# Fitting a minibinder to cytochrome c4

How does a binder grip a surface that mixes greasy side chains, charges and bare backbone? This site on cytochrome c4, an electron carrier from Gammaproteobacteria, offers all three to an 80-residue helical minibinder. All structures here are computer models, and the binding effects are predicted from them, not measured.

Target sequence: MKKRPIVQSLLIAGSMVLSGAAFAVTPSATMLGNTCAGCHGTNGSSNGPATPSLAGISTEYFIDAMAEYKEGTRPSTIMTRIAKGYTDEEVKLMASFFAEKKLKSIDQGANAKKARAGKKLHKKYCEKCHEDGGRSSEDDAGILASQMMPYLRATMQDFTSGGREMPKKMKKKVDNLKKSKGNKGMDQLIHYYGSQR

Starting binder: MLSIKEYDGLSKKEQLDYIFDYIAEGWRREIKNSSPEMAEELLDGYGYLLKVIFRAAKVDDDPDLYEKYDRLKAEAEKLN

Co-folded model of the target and the binder:
Amino acid sequence: MKKRPIVQSLLIAGSMVLSGAAFAVTPSATMLGNTCAGCHGTNGSSNGPATPSLAGISTEYFIDAMAEYKEGTRPSTIMTRIAKGYTDEEVKLMASFFAEKKLKSIDQGANAKKARAGKKLHKKYCEKCHEDGGRSSEDDAGILASQMMPYLRATMQDFTSGGREMPKKMKKKVDNLKKSKGNKGMDQLIHYYGSQR
Amino acid sequence: MLSIKEYDGLSKKEQLDYIFDYIAEGWRREIKNSSPEMAEELLDGYGYLLKVIFRAAKVDDDPDLYEKYDRLKAEAEKLN
């Protein structure tokens, strides 16, 4: 008589019991934040190549982003499938976890000449809202400095294609940048943000 | 990682398996570079994420994914 099918059933039940024990109370902010670590890195500092960092984003930005993934108004390949599994209370705890984390950047191999050009474009079109070279999360702005370049590229494509809505002020600035510099300017911006260490 | 077209062409089961395998490699990296105490916290987070994924997809638990999680946990105990 083989006991592997019974053992597998017990292992599944054991795993569910472990999960059930965790649900006697709301999980800690640390446990909830750690649900993200396999993709977004420990404490939300991504190891790339494309998965965005979460460290230091504001609580309001995090909550709004997760709500947009739940609603399907923010494009993603994976996050809409994951975000729906968290309760609103759990999302608030995760937001508090990441808001206090310091971003640890990686070298993304950004092109220095493009980054210098991108710095000028950032100052002209983006700095008023994305302060401190895009490091600031103040006023619930997304953090751009040291963010994964493939993520920034995909995000800008979503914005410029109309697949993701921008705030009115951001849309005006992005439209002006695109009109003046086209895809070359977008690429330079991405290299500027990816070059930050 | 698969292109968006390739991923979207997978069945729901295949998409869950792909996500798990991708996530498991990232978790091995994070656990390997962690203290034993942090590695235990990371594994607890990974275990809870499986429940979140099943809730999100409104699907029954996948015994194959829990078996993969148990193997990852055993690997982590051997590392530290």

Each round mutates the template, meaning the best binder so far. Mutations carry forward only when the variant improves on it.

## Round 1: Tyr7 to Phe

Is predicted binding preserved with Tyr7 to Phe?

Result: Preserved and improved, so Phe7 joins the template.

In the binder's first helix, tyrosine only grazes target Arg81, whereas phenylalanine rests against both Arg81 and Thr77. Removing the hydroxyl may let this end settle closer. Binder Asp8 gains a salt bridge to target Arg81, Leu2 a backbone hydrogen bond to Thr77, and Ile4 contact with Ser76.

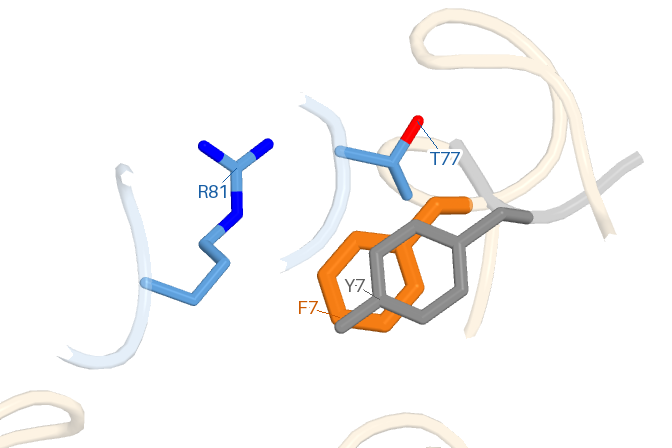
Tyr7 (gray, overlaid on the new pose) to Phe (orange), with target Thr77 and Arg81 (blue). The close-ups each come from a single predicted structure, whose polar contacts are dashed; the text follows the consensus of the predictions, so the two can differ.

## Round 2: Gly45 to Lys, Ala56 to His

Do these mutations tighten or loosen the modelled complex?

Result: They loosen it greatly.

Both lie in the third helix. Gly45 skims target Met31, Asn34 and Thr35, while lysine leans on Asn34. His56 keeps alanine's contact with target Lys84 and adds Arg81. The extra bulk may crowd the interface, but either mutation could be responsible.

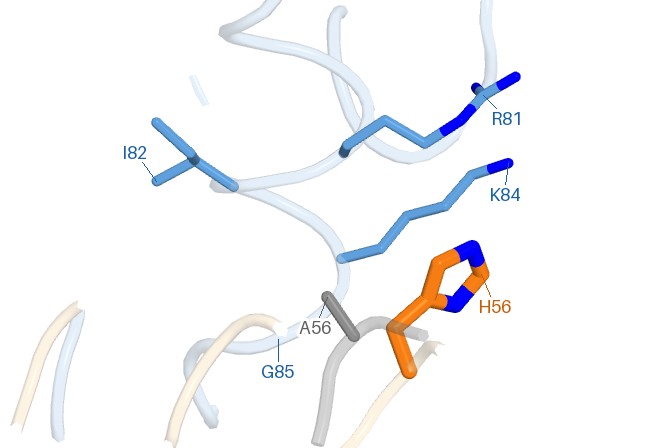
Ala56 to His, with target Arg81, Ile82, Lys84 and Gly85.

## Round 3: Val52 to Phe

Is Val52 to Phe bad news for predicted binding?

Result: Yes, very bad news.

Either side chain meets target Gly85 and Tyr86 from the third helix, but with phenylalanine the binder loses contacts elsewhere, to target Thr77, Cys39 and Glu90. The ring probably needs more room than this spot offers.

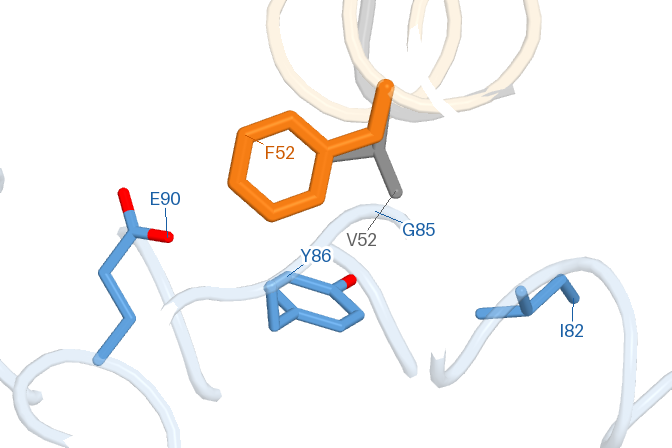
Val52 to Phe, with target Ile82, Gly85, Tyr86 and Glu90.

## Round 4: Pro36 to Lys, Asp44 to Glu

What is this pair's predicted effect on binding?

Result: Neutral.

Position 36 makes no lasting target contact with either residue. At 44, the longer acid keeps the same charge and still only brushes target Met31.

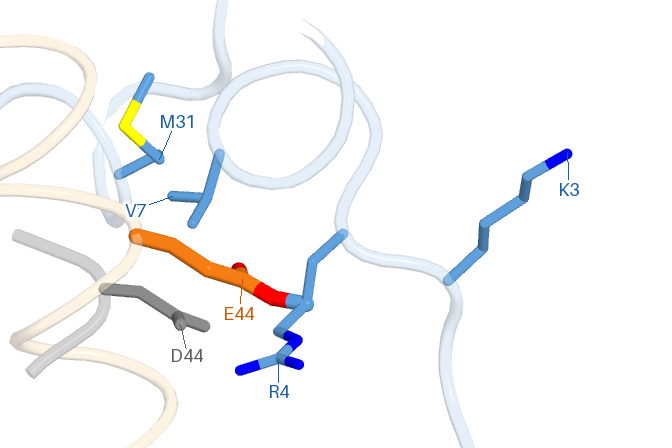
Asp44 to Glu, with target Lys3, Arg4, Val7 and Met31.

## Round 5: Tyr69 to Phe

Is Tyr69 to Phe a predicted improvement or a regression from the template?

Result: Neither; it performs on par.

Neither ring engages the target from the fourth helix, so the hydroxyl presumably has little to contribute.

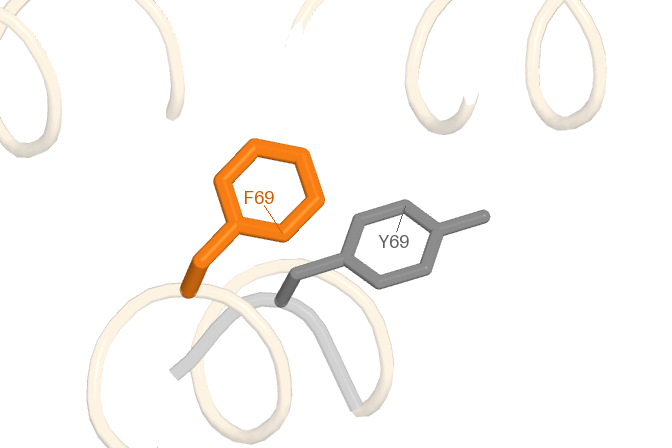
Tyr69, overlaid on the new pose, to Phe, with no target residue near enough to draw.

## Round 6: Arg29 to Ser, Leu42 to His

Are these mutations favourable or unfavourable for computed binding?

Result: Neither; they look neutral.

Serine gives up arginine's faint contact with target Gly38 and Asn47. His42 keeps leucine's contact with target Asn34, reaches Ala37 and hydrogen-bonds to Thr42. Binder Trp27, however, loses its packing against target Thr35 and Gly38, so gains and losses may cancel.

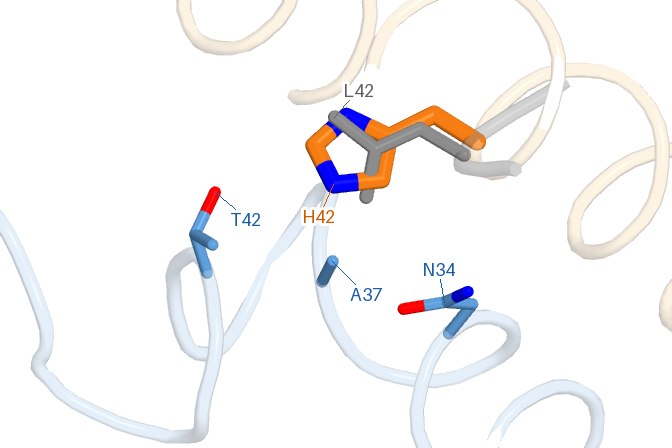
Leu42 to His, with target Asn34, Ala37 and Thr42.

## Round 7: Ser3 to Thr, Trp27 to His

Does predicted binding survive these mutations?

Result: Yes, it is essentially preserved.

Loop position 3 stays at the fringe of target Thr77. In the second helix, the smaller His27 retains target Gly38 but lets go of Thr35. The binder shifts its pose, which may compensate.

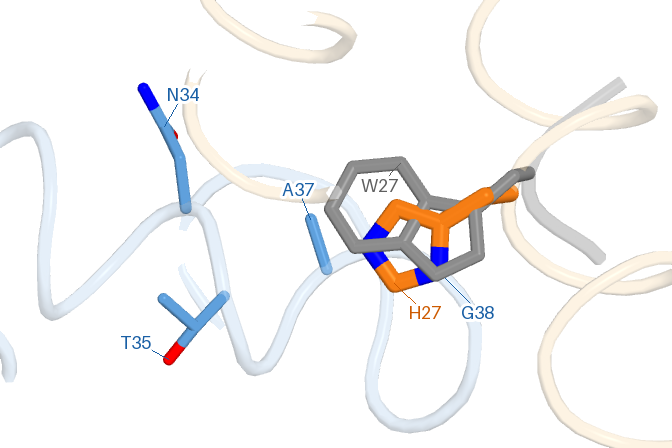
Trp27 to His, with target Asn34, Thr35, Ala37 and Gly38.

## Round 8: Asp44 to Glu, Ala56 to Lys

In the model, does this pair tighten or loosen the complex?

Result: Neither; it holds about as well.

Glu44 now lies more fully against target Met31, while Lys56 loses alanine's contact with target Lys84, perhaps because like charges repel. These small changes may offset each other.

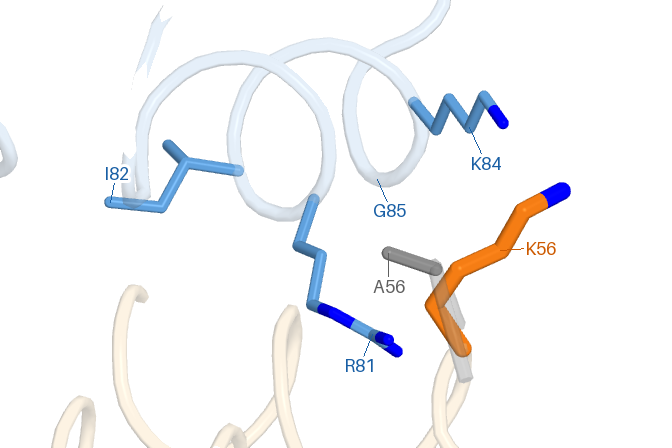
Ala56 to Lys, with target Arg81, Ile82, Lys84 and Gly85.

## Round 9: Asp44 to Ser, Asp61 to Leu

Are these mutations bad news for modelled binding?

Result: No, neither good nor bad.

Ser44 grazes target Met31 just as aspartate does, and loop position 61 stays off the interface. Neither negative charge appears necessary.

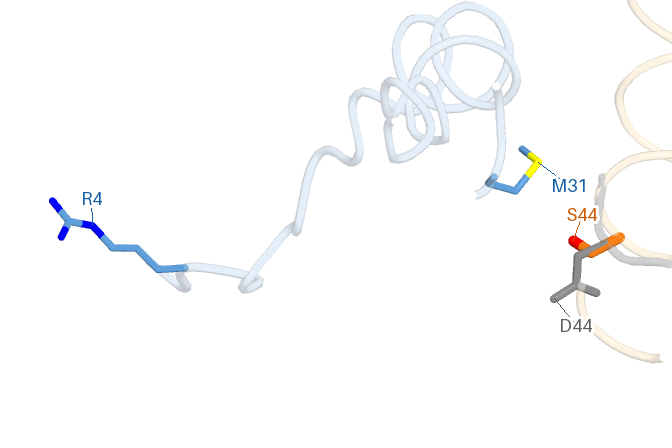
Asp44 to Ser, with target Arg4 and Met31.

## Round 10: Gly45 to Glu, Asp61 to Trp

What verdict describes this pair's computed effect on binding?

Result: Negative.

Glu45 turns glycine's light touch into packing against target Met31 and Asn34, with a hydrogen bond to Asn34. Yet other binder contacts with target Thr35 and Thr77 disappear. Position 61 still has no target partner, so crowding at 45 is the likelier cause, though it is not tested alone.

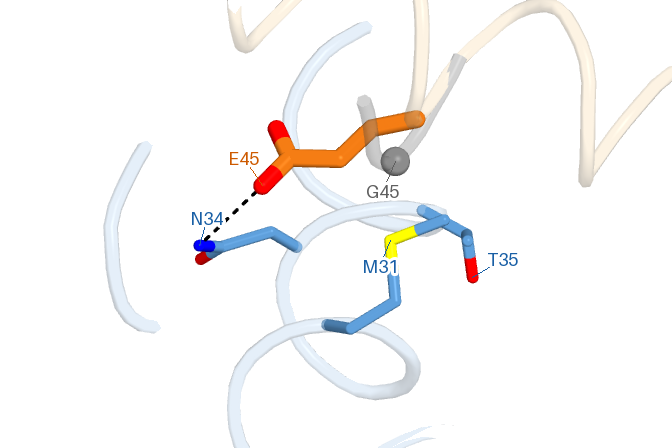
Gly45 to Glu, with target Met31, Asn34 and Thr35.

## Round 11: Glu41 to Thr, Val52 to Phe

For predicted binding, is this variant an improvement or a regression?

Result: A large regression.

Position 41 remains marginal, near target Asn34. Phe52 adds target Leu32, Thr35 and Glu90 to valine's contacts, but binder Tyr48 loses Leu32 and its hydrogen bond to Glu90. The ring seems to displace its neighbour, and round 3 shows that Phe52 is costly even alone.

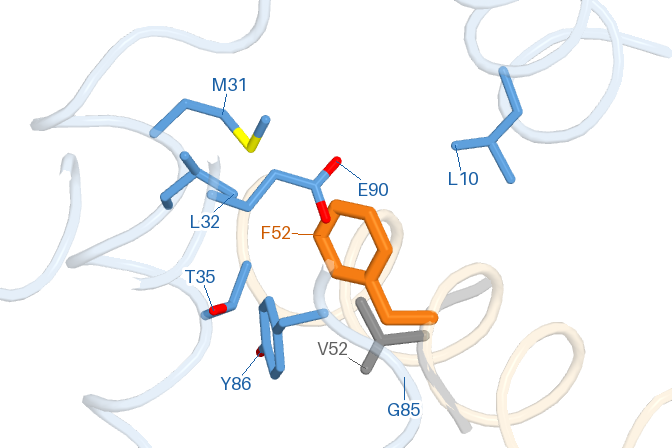
Val52 to Phe, with target residues including Leu32, Thr35, Gly85, Tyr86 and Glu90.

## Round 12: Lys51 to Arg

Is Lys51 to Arg predicted to be favourable or unfavourable?

Result: Neither; it appears neutral.

This third-helix swap conserves the positive charge, and neither side chain holds on to the target.

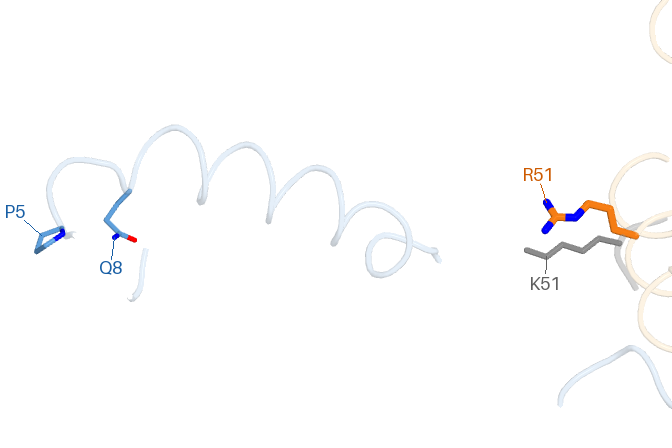
Lys51 to Arg, with target Pro5 and Gln8.

## Round 13: Ser3 to Asn

Is modelled binding preserved with Ser3 to Asn?

Result: Yes, essentially.

Asparagine, like serine and threonine, only skims target Thr77. Small polar residues seem interchangeable at this loop position.

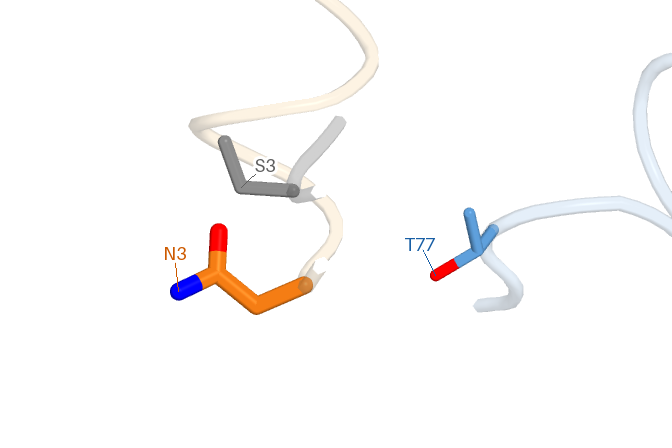
Ser3 to Asn, with target Thr77.

## Round 14: Ile23 to Ala

Does Ile23 to Ala tighten or loosen the computed complex?

Result: It tightens it, and Ala23 enters the template.

Isoleucine presses on target Cys39 from the second helix, whereas alanine merely brushes Gly38 and Cys39. Binder Gln15 gains a hydrogen bond to target Arg81, but that also appears in variants that do not improve. The contacts leave the gain unexplained; perhaps a smaller side chain lets the helix seat more easily.

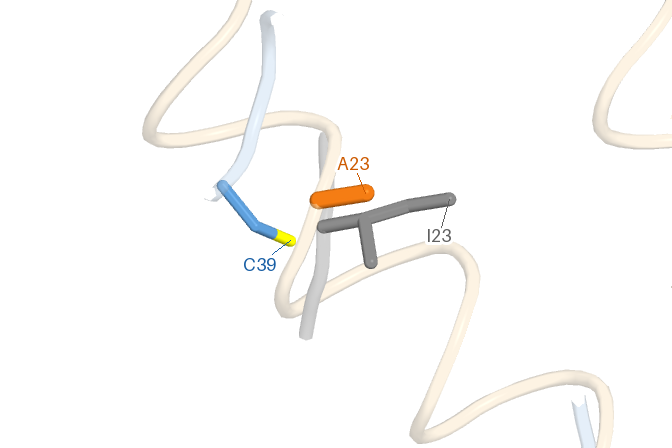
Ile23 to Ala, with target Cys39.

## Round 15: Trp27 to Tyr, Tyr46 to Phe

Is this pair bad news for predicted binding?

Result: No, it is good news, and both carry forward.

Tryptophan lies across target Asn34, Thr35, Ala37 and Gly38. Tyr27 still covers Ala37 and Gly38 and hydrogen-bonds to the backbone of Asn34 and Thr35. Position 46 grazes target Asn34 with either ring. A slimmer ring at 27 may suit this backbone-rich patch, but neither mutation is tested alone.

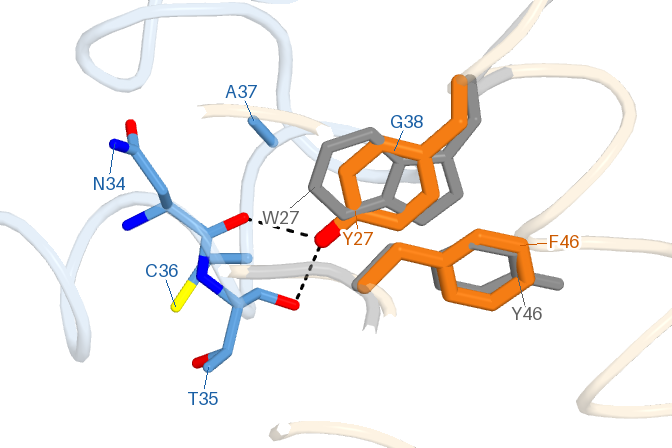
Trp27 to Tyr and Tyr46 to Phe, with target Asn34 through Gly38.

## Round 16: Tyr27 to Phe, Pro36 to Lys

What is the expected effect of these mutations on binding?

Result: Neutral.

Phe27 cannot make tyrosine's hydrogen bonds, but its ring lies against target Thr35, Ala37 and Gly38, which may suffice. Position 36 again stays clear of the target.

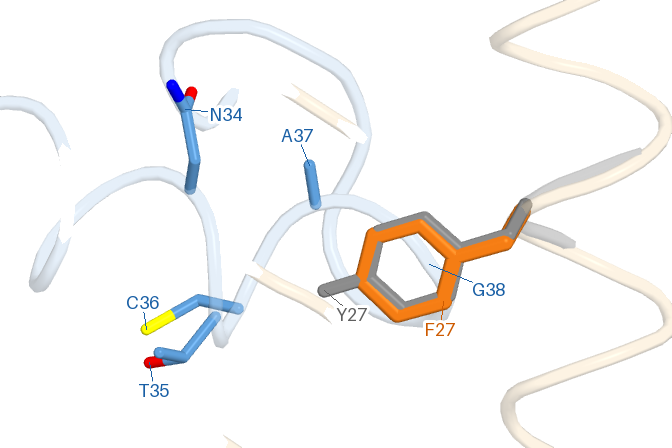
Tyr27 to Phe, with target Asn34 through Gly38.

## Round 17: Tyr27 to Phe

Is Tyr27 to Phe alone a predicted improvement or a regression?

Result: Neither; it roughly matches the template.

The same hydrogen bonds vanish and the same packing remains. The hydroxyl therefore looks dispensable, which argues against crediting those bonds for round 15.

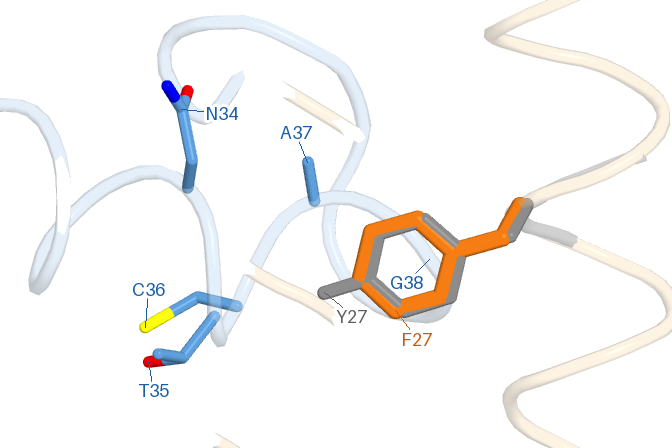
Tyr27 to Phe, beside target Asn34 through Gly38.

## Round 18: Asp8 to Glu, Tyr48 to Phe

Are these mutations favourable or unfavourable for modelled binding?

Result: Neither; together they look neutral.

Glu8 loses aspartate's salt bridge to target Arg81. Phe48 gives up the hydrogen bond to target Glu90 but keeps Pro27, Leu32 and Thr35 and adds Met31. Ring packing may matter more here than polar links, for which water competes.

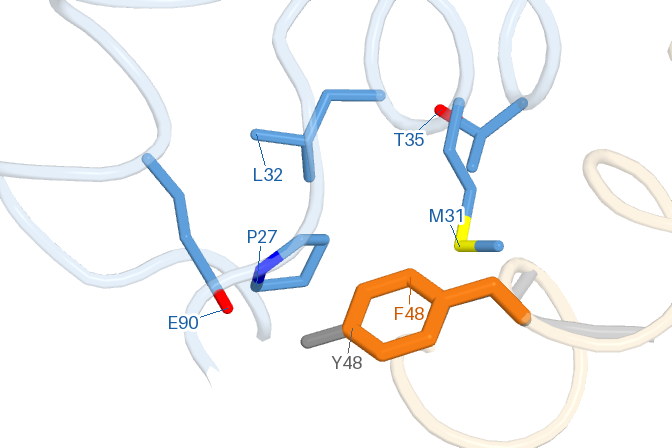
Tyr48 to Phe, with target Pro27, Met31, Leu32, Thr35 and Glu90.

## What this target wants

The best design comes from round 15 and combines Tyr7 to Phe, Ile23 to Ala, Trp27 to Tyr and Tyr46 to Phe. It is predicted to bind far better than the start, with a confidently modelled interface.

Final binder: MLSIKEFDGLSKKEQLDYIFDYAAEGYRREIKNSSPEMAEELLDGFGYLLKVIFRAAKVDDDPDLYEKYDRLKAEAEKLN

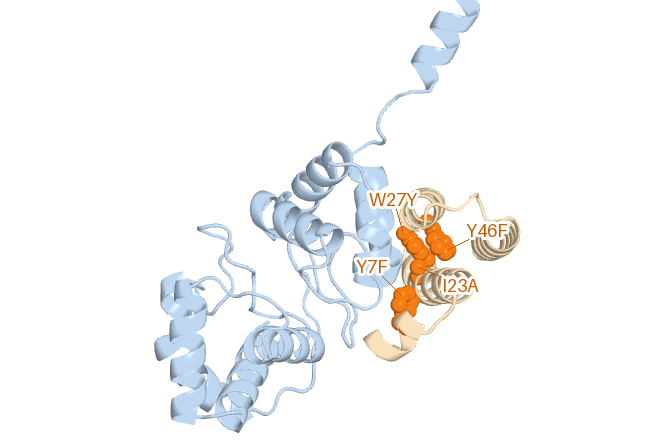
The final complex, with the target pale blue, the binder pale orange and side chains that differ from the start as orange spheres.

The predictions favour nonpolar cover around target Thr77, Ile78 and Arg81, supplied by binder Phe7, Tyr18, Ile19 and Tyr22. They favour a small Ala23 facing target Cys39, and tyrosine or phenylalanine at binder position 27 over target Ala37 and Gly38, tested only alongside binder Phe46. In the third helix, an aromatic ring at 48 covers target Pro27, Leu32 and Thr35, while compact Val52 fits against target Gly85 and Tyr86. Binder Glu30 bonds to target Thr42 and Asn47, and binder Arg55 to target Gly85 and Glu90, though neither is varied.

Binder positions 3, 36, 44, 51 and 69 tolerate the substitutions tried. The predictions argue for avoiding a large ring at 52 and, less certainly, long charged side chains in place of Gly45.